Scientist: The target is the cAMP-binding protein-catabolite gene activator and regulatory subunit of cAMP-dependent protein kinase, from Rhodospirillales.

Target sequence: MNNDRILERKVFYAGTKILKEGDEGDRAFLIQDGLVDIIKNGAIVASIGKGELLGEMALIDDKPRMATAIARTDVACIVISRDTFREKLAKADPFIRGLLNIFVRNIRNLSD

Starting minibinder: NIIEALKGLSPESLSFVFAYFKIAKEARDNPGTGKMRKRIIRKIAKVFQDTIKYIFREELAEQ

A model of the two together, with the target as the first chain:
């Protein structure tokens, strides 16, 4: 296998901050196991788990992390770089790419 | 012209588009409450995650 075909795997232990609000984002995490709490203004506003992406919004609109993410359990994930994410997104239907941008804009606007 | 834009979409992509249209209609029909706003955000986030799961379906299937 070559480097371009092996995605980095990572484990975050329970209690670890995976994302910090306001940081620049250069990667996303595809959750393979565990639960992650999303924290905004001192409160848990969502949880994400297996099969969901964490940190992808910053890669879609190039804005800072909108929230802090803390591992509720031990979390196993695949690390997806900005380049890998953009490559995968470019292969998706162009209309769906536009829809994702609309989703991110709506989520950010409605969450303030 | 919306019909022609939709003709090229896969069934999965079309389902995401319709889900968004339903949410947008609900938001337009029910303005102005914080409770409704949080509900709309959750629905948009759900469709967003479903779309992402579809795009990354091969990576999710890897062992």
């Amino acid at each position: 296998m070559n480097n371009d075909r092996i995605l980095e795997r990572k484990v975050f232990y329970a209690g670890t901050k995976i994302l910090k609000e306001g940081d620049e984002g250069d990667r996303a995490f595809l959750i393979q196991d565990g639960l992650v709490d999303i924290i905004k203004n001192g409160a848990i506003v969502a949880s994400i788990g297996k099969g969901e992406l964490l940190g992808e919004m910053a890669l879609i609109d190039d804005k800072p992390r909108m929230a802090t993410a803390i591992a509720r359990t031990d979390v196993a994930c695949i690390v997806i770089s900005r380049d890998t994410f953009r490559e995968k997104l470019a292969k998706a239907d162009p209309f769906i790419r536009g829809l994702l941008n609309i989703f991110v804009r709506n989520i950010r606007n409605l969450s303030d | 012209n919306i019909i022609e834009a939709l003709k090229g979409l896969s069934p999965e992509s079309l389902s995401f588009v319709f889900a968004y249209f339903k949410i947008a209609k609900e938001a337009r029909d029910n303005p102005g409450t914080g409770k409704m706003r949080k509900r709309i955000i959750r629905k948009i986030a759900k469709v967003f995650q479903d779309t992402i799961k579809y795009i990354f379906r091969e990576e999710l299937a890897e062992q």

Colleague: Every structure and effect here is computed rather than measured, with each outcome resting on how a model rates the predicted interface.

Scientist: What does S13E do, in the binder's second helix?

Colleague: Computed binding goes up, and this variant becomes the template, the design that further substitutions build on. Glutamate touches target I96, as serine does. Elsewhere, binder L9 gains I96, and binder Q49 trades contact with target E52 for a hydrogen bond to E56, so the benefit may be indirect.

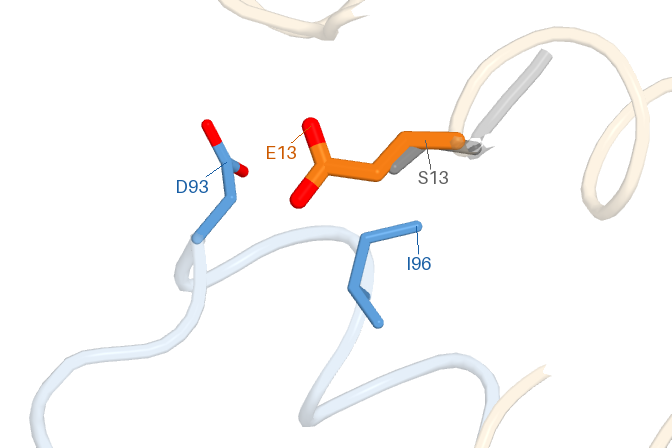
S13E is shown with target D93 and I96, the old side chain in gray, the new one in orange and target residues in blue. The close-ups each come from a single predicted structure, whose polar contacts are dashed; the text goes by what most predictions agree on, which may be fewer bonds.

Scientist: And F48L, in the third helix?

Colleague: It is expected to help greatly, and it joins the template. Phenylalanine contacts target E56, M57, I60, L100, F103, V104 and I107, while leucine keeps only M57, F103 and V104. Binder I40 also reaches target L110. Perhaps the ring crowds this largely hydrophobic patch, and a smaller side chain lets the helix settle better.

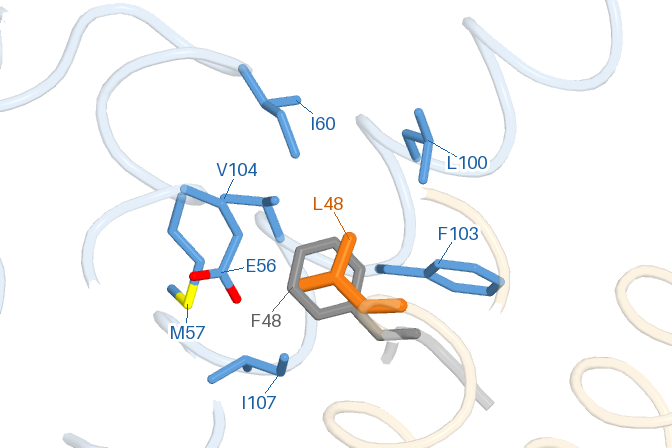
F48L is shown among target E56, M57, I60, L100, F103, V104 and I107.

Scientist: What about L9I, in the loop before the second helix, together with E13F?

Colleague: Computed binding goes down sharply. Binder position 9 shifts from target D93 and I96 to F95, while the new phenylalanine still meets I96. Binder Y20 also loses target L99. Either the altered branching or the added ring could be responsible.

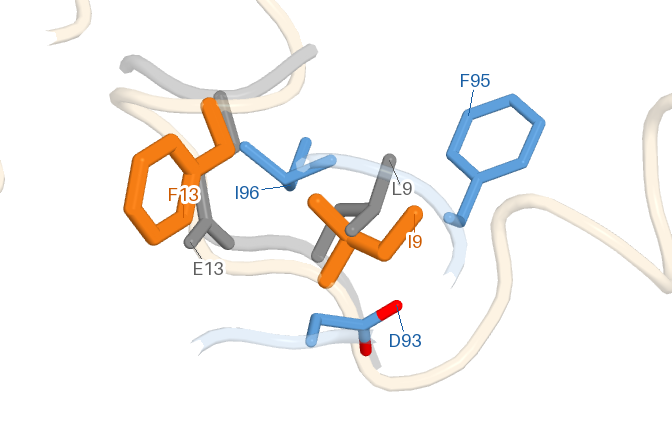
L9I and E13F appear beside target D93, F95 and I96.

Scientist: How does V47A fare, in the third helix?

Colleague: It is predicted to be damaging, so valine stays. Both residues touch target F103, but alanine probably covers less of that hydrophobic ring.

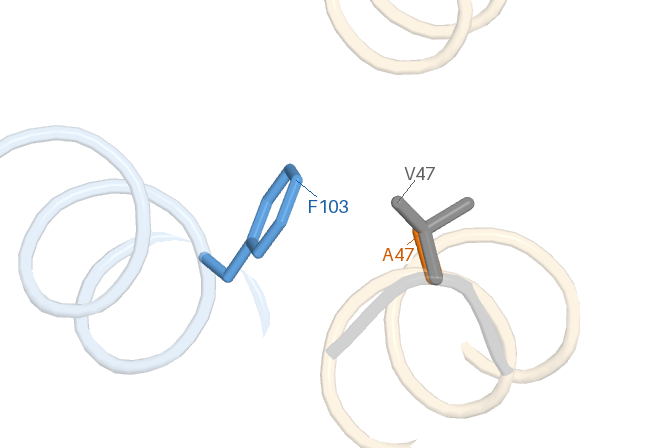
V47A is drawn with target F103.

Scientist: Suppose the charge near the binder's C-terminus is reversed, with E62K.

Colleague: That is predicted to be tolerated, with no gain to carry forward. Glutamate forms a salt bridge with target R5, whereas lysine has no consistent partner. The bridge apparently contributes little.

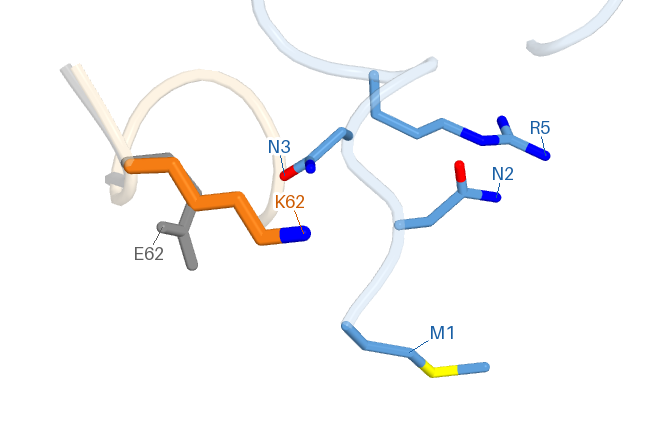
E62K is shown near target M1, N2, N3 and R5.

Scientist: What happens with I44Y, in the third helix?

Colleague: Computed binding stays about level, and the template keeps isoleucine. Tyrosine retains target F103 and I107, adds L110 and hydrogen bonds to N106. There seems to be room for the ring, though its extra contacts bring no clear benefit.

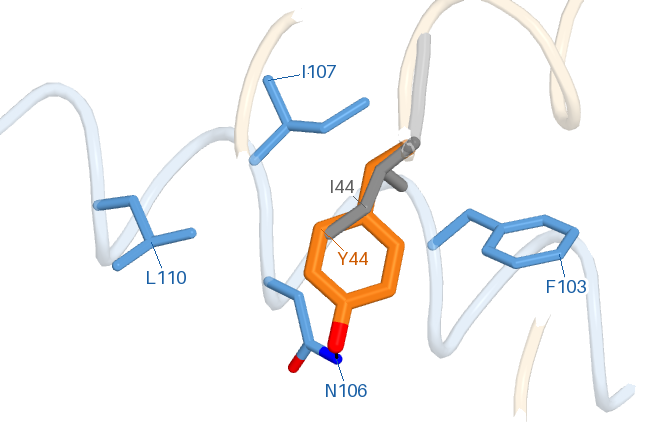
I44Y appears with target F103, N106, I107 and L110.

Scientist: And E62D, which keeps the negative charge?

Colleague: It is expected to make little difference and is not adopted. The shorter aspartate loses the bridge to target R5, which again suggests that this pairing is dispensable.

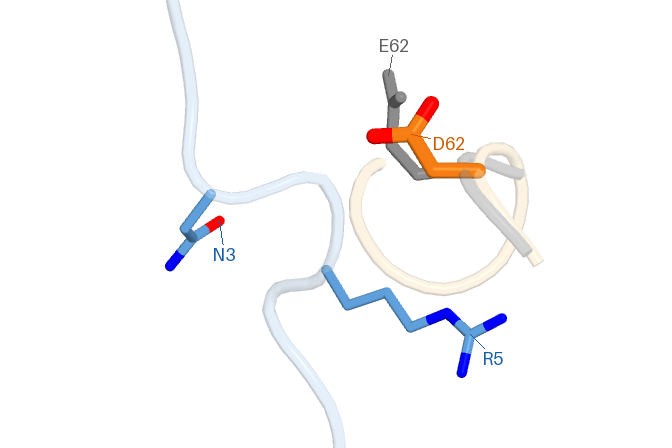
E62D is drawn near target N3 and R5.

Scientist: How about Y20I in the second helix with Q49R in the third?

Colleague: The pair is expected to hurt badly. Binder Y20 lies against target L99, I102 and F103 and hydrogen bonds to N106, but isoleucine keeps only F103. Binder Q49 hydrogen bonds to the backbone of target L53, and arginine exchanges that for a salt bridge with E52. Both losses could matter, and this variant cannot separate them.

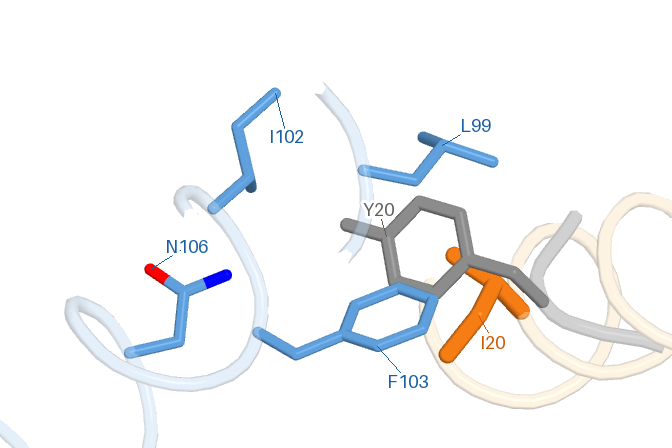
Y20I is shown with target L99, I102, F103 and N106.

Scientist: What does V17E do, in the second helix?

Colleague: Computed binding goes down. Valine rests against target F95 and L99, while glutamate keeps only F95, and binder Y20 loses L99 too. A charged group probably suits this nonpolar surface poorly, since it gives up water without finding a partner.

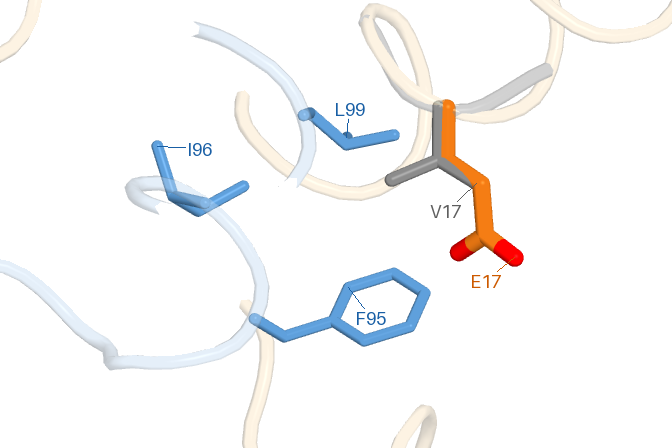
V17E appears beside target F95, I96 and L99.

Scientist: And Q49F on its own?

Colleague: This substitution is predicted to be damaging. The ring touches target G51, E52 and L53, but it cannot replace glutamine's hydrogen bond to the L53 backbone. That polar link seems more valuable here than added hydrophobic surface.

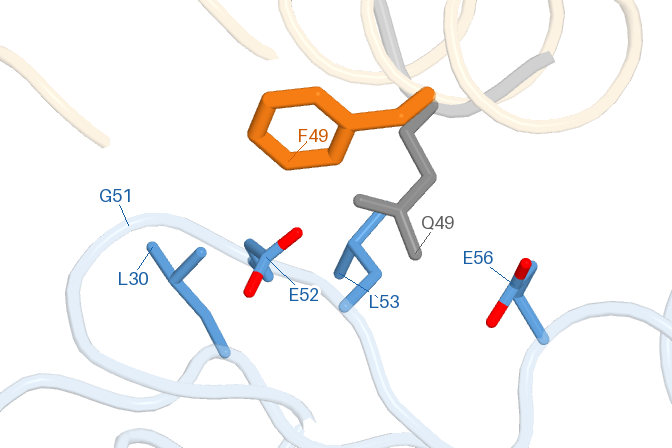
Q49F is drawn with target L30, G51, E52, L53 and E56.

Scientist: What is the effect of Y20R?

Colleague: Computed binding drops steeply. Arginine only grazes target F103, giving up tyrosine's contacts with L99 and I102 and its bond to N106. Binder L9 and E13 also lose target I96. A flexible, charged chain looks like a poor replacement for a ring over this hydrophobic helix face.

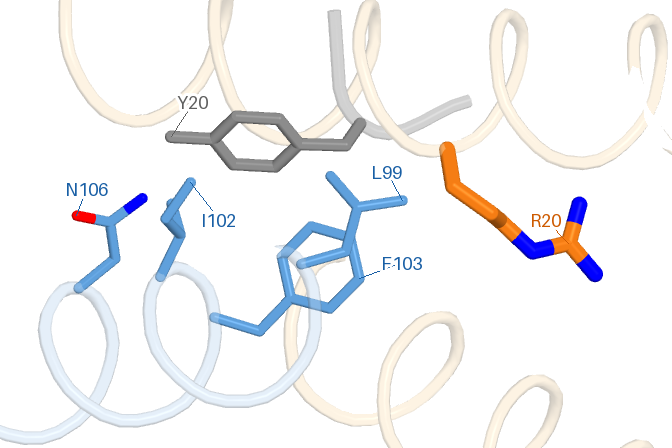
Y20R appears with target L99, I102, F103 and N106.

Scientist: What about arginine earlier in that helix, with E13R?

Colleague: It is predicted to be very damaging, so glutamate stays. Arginine keeps target I96 and adds a salt bridge to D93. However, binder L9 loses D93, and binder A5 and L6 lose target F95. The new bridge may come at the cost of displacing the binder's first helix and loop.

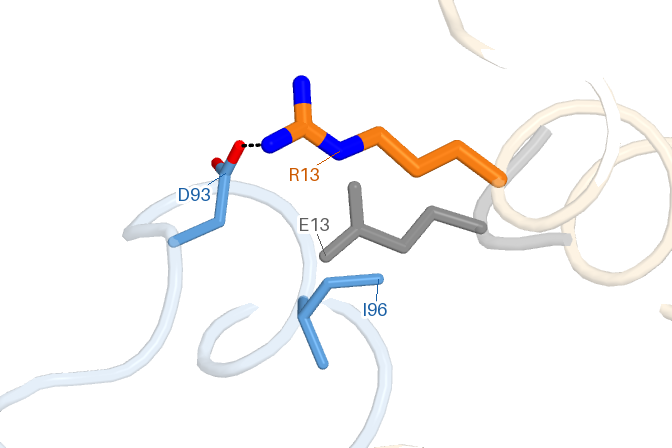
E13R is shown beside target D93 and I96.

Scientist: How do L48I, E59V and E62D behave together, all in the third helix?

Colleague: They are predicted to be tolerated, and the template is unchanged. Isoleucine keeps leucine's partners, target M57, F103 and V104, and adds L100. Valine loses the salt bridge to target K88 but still touches that residue and reaches L7, while aspartate gives up target R5. Either aliphatic residue seems to fit at binder position 48, although opposing effects could be cancelling.

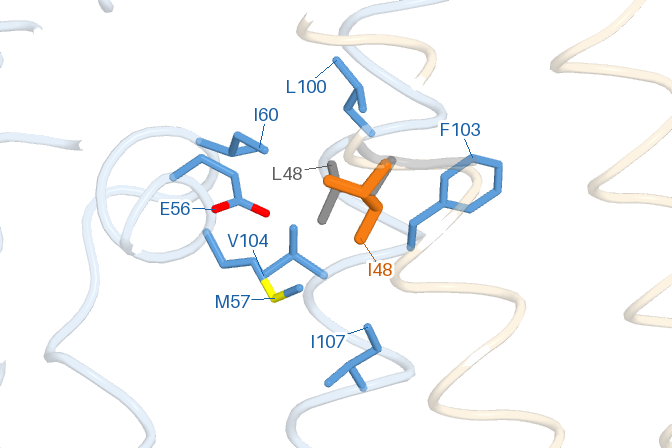
L48I is drawn among target E56, M57, I60, L100, F103, V104 and I107.

Scientist: And a shorter amide, with Q49N?

Colleague: Computed binding holds about steady, and glutamine remains. Asparagine loses contact with target E52 but preserves the hydrogen bond to the L53 backbone. Set beside the phenylalanine variant, this suggests that the bond is the useful feature.

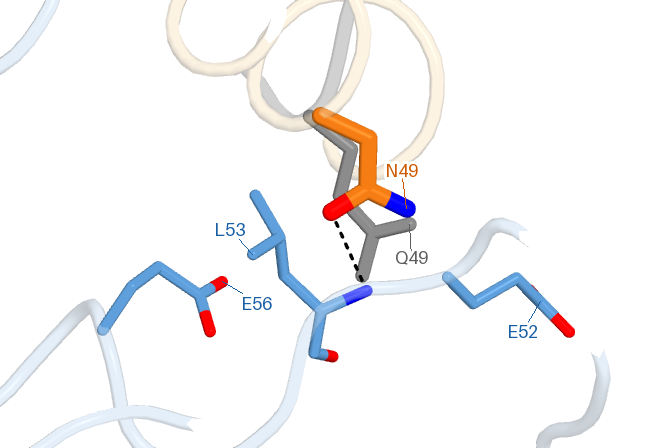
Q49N appears with target E52, L53 and E56.

Scientist: What comes of combining E13F and V17W with F56M, in the third helix?

Colleague: That combination is expected to hurt. Binder F13 still touches target I96, while tryptophan keeps target L99 but loses F95. Methionine retains phenylalanine's contacts with target I80, F85 and K88 and adds L7. Bulky rings on the second helix may disturb the fit, but no single substitution can be blamed.

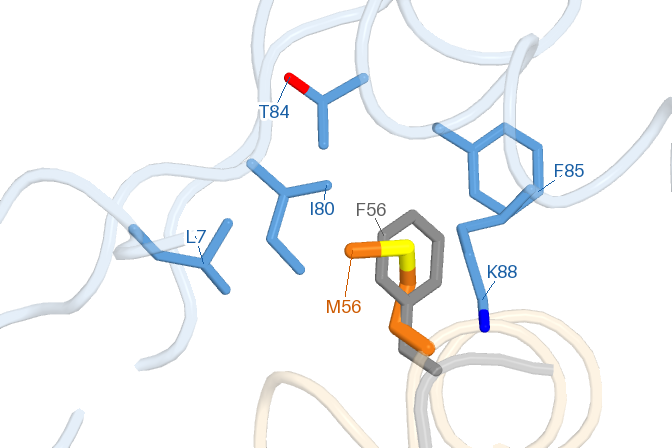
F56M is shown with target L7, I80, T84, F85 and K88.

Scientist: How about Y20N with T51I, in the third helix?

Colleague: Computed binding goes down with this pair. Asparagine touches target L99 and F103 but lacks tyrosine's contact with I102 and its bond to N106. Isoleucine keeps threonine's partner, target L100, and adds F103. Losing the ring is a plausible cost, though T51I may contribute too.

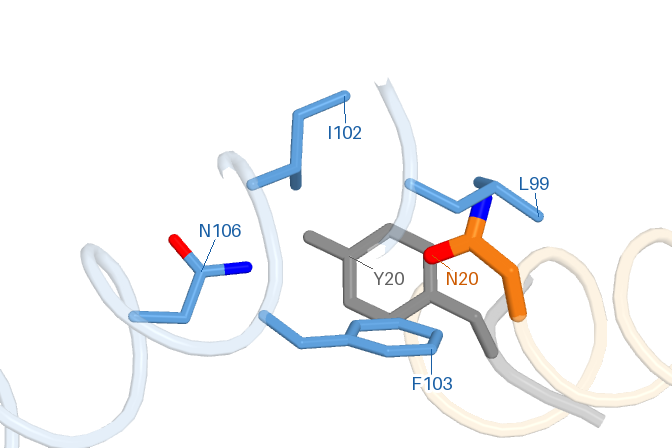
Y20N is drawn beside target L99, I102, F103 and N106.

Scientist: What about G32L, in the loop before the third helix, with F56L?

Colleague: The pair is predicted to be advantageous, and both enter the template. Glycine has no lasting target contact, while binder L32 just brushes target L110. Binder L56 keeps target I80 and K88 but loses F85, and neighboring binder I55 gains target L89. A less flexible loop or a better seated helix could explain it, but neither substitution is tested alone.

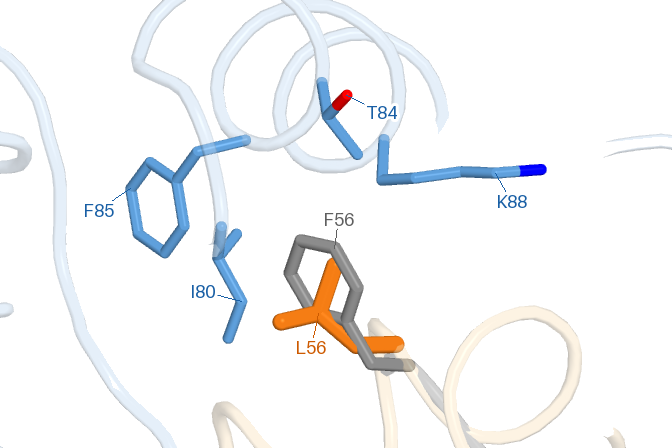
F56L appears with target I80, T84, F85 and K88.

Scientist: And Y20F, I44Y and V47L together?

Colleague: Computed binding goes up, and all three are carried forward. Binder F20 keeps target L99, I102 and F103 without the hydrogen bond to N106. Binder Y44 now bonds to N106 and reaches target L110, while binder L47 stays against F103. Elsewhere, binder L56 gains target F85. All three substituted residues touch F103, so they may enclose it better as a group. I44Y alone is neutral on the earlier template, which points to the other substitutions or to the combination.

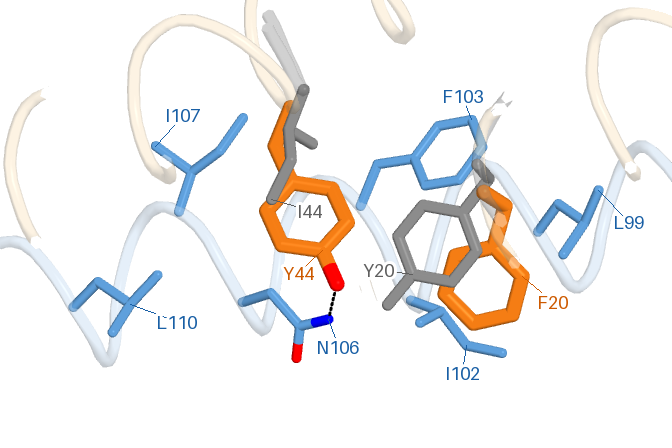
Y20F and I44Y are shown with target L99, I102, F103, N106, I107 and L110.

Scientist: What does T51I do by itself on this template?

Colleague: It is expected to hurt, so threonine stays. Isoleucine keeps target L100 and adds F103, but binder V17, L48 and I52 lose target L99, E56 and I60, respectively. The larger side chain may gain its contact by pushing other parts of the binder away.

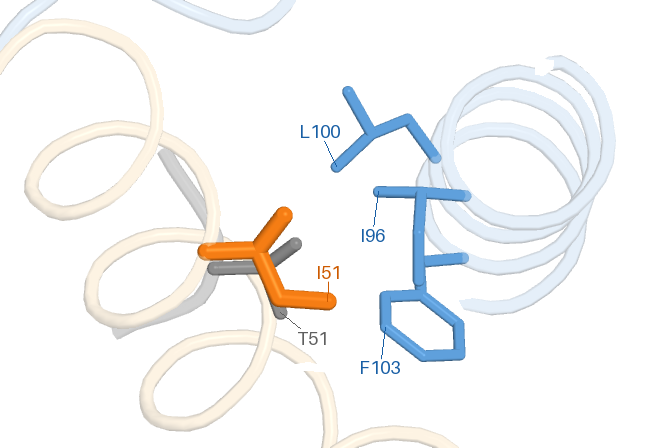
T51I is drawn with target I96, L100 and F103.

Scientist: Which design comes out best overall?

Colleague: The one carrying S13E, Y20F, G32L, I44Y, V47L, F48L and F56L. Its computed binding is far above that of the start, and its interface is predicted with confidence.

Its sequence is: NIIEALKGLSPEELSFVFAFFKIAKEARDNPLTGKMRKRIIRKYAKLLQDTIKYILREELAEQ

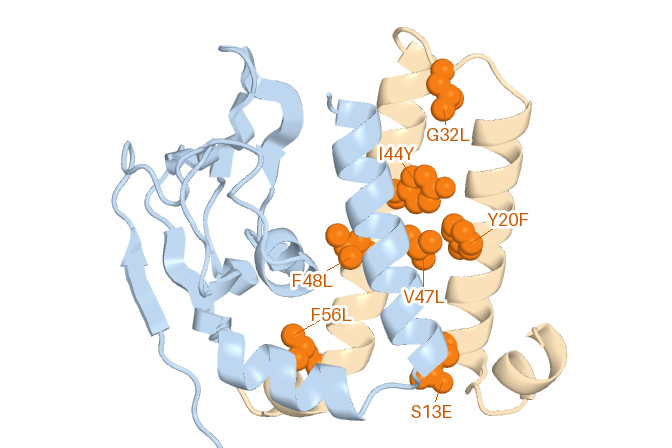
The whole final complex is shown with the target in pale blue, the binder in pale orange and side chains that differ from the start as orange spheres.

Scientist: So what does this target want from a binder?

Colleague: The predictions favor well-fitted hydrophobic cover along the target helix from F95 to L110, especially around F103. On the binder, that means an aromatic ring at 20, a nonpolar residue such as valine at 17, more than alanine at 47, and leucine rather than phenylalanine at 48. Position 44 accepts isoleucine or tyrosine, and leucines at 32 and 56 are favored as a pair.

They also favor some polar binder residues: glutamate at 13, threonine at 51, and an amide at 49 that can hydrogen bond to the backbone of target L53. The charge at binder position 62 matters little.

The binder substitutions to avoid, by these predictions, are arginine at 13 or 20, glutamate at 17, phenylalanine at 49 and isoleucine at 51. An added contact or salt bridge can accompany weaker computed binding, so each should be weighed against what the rest of the interface loses.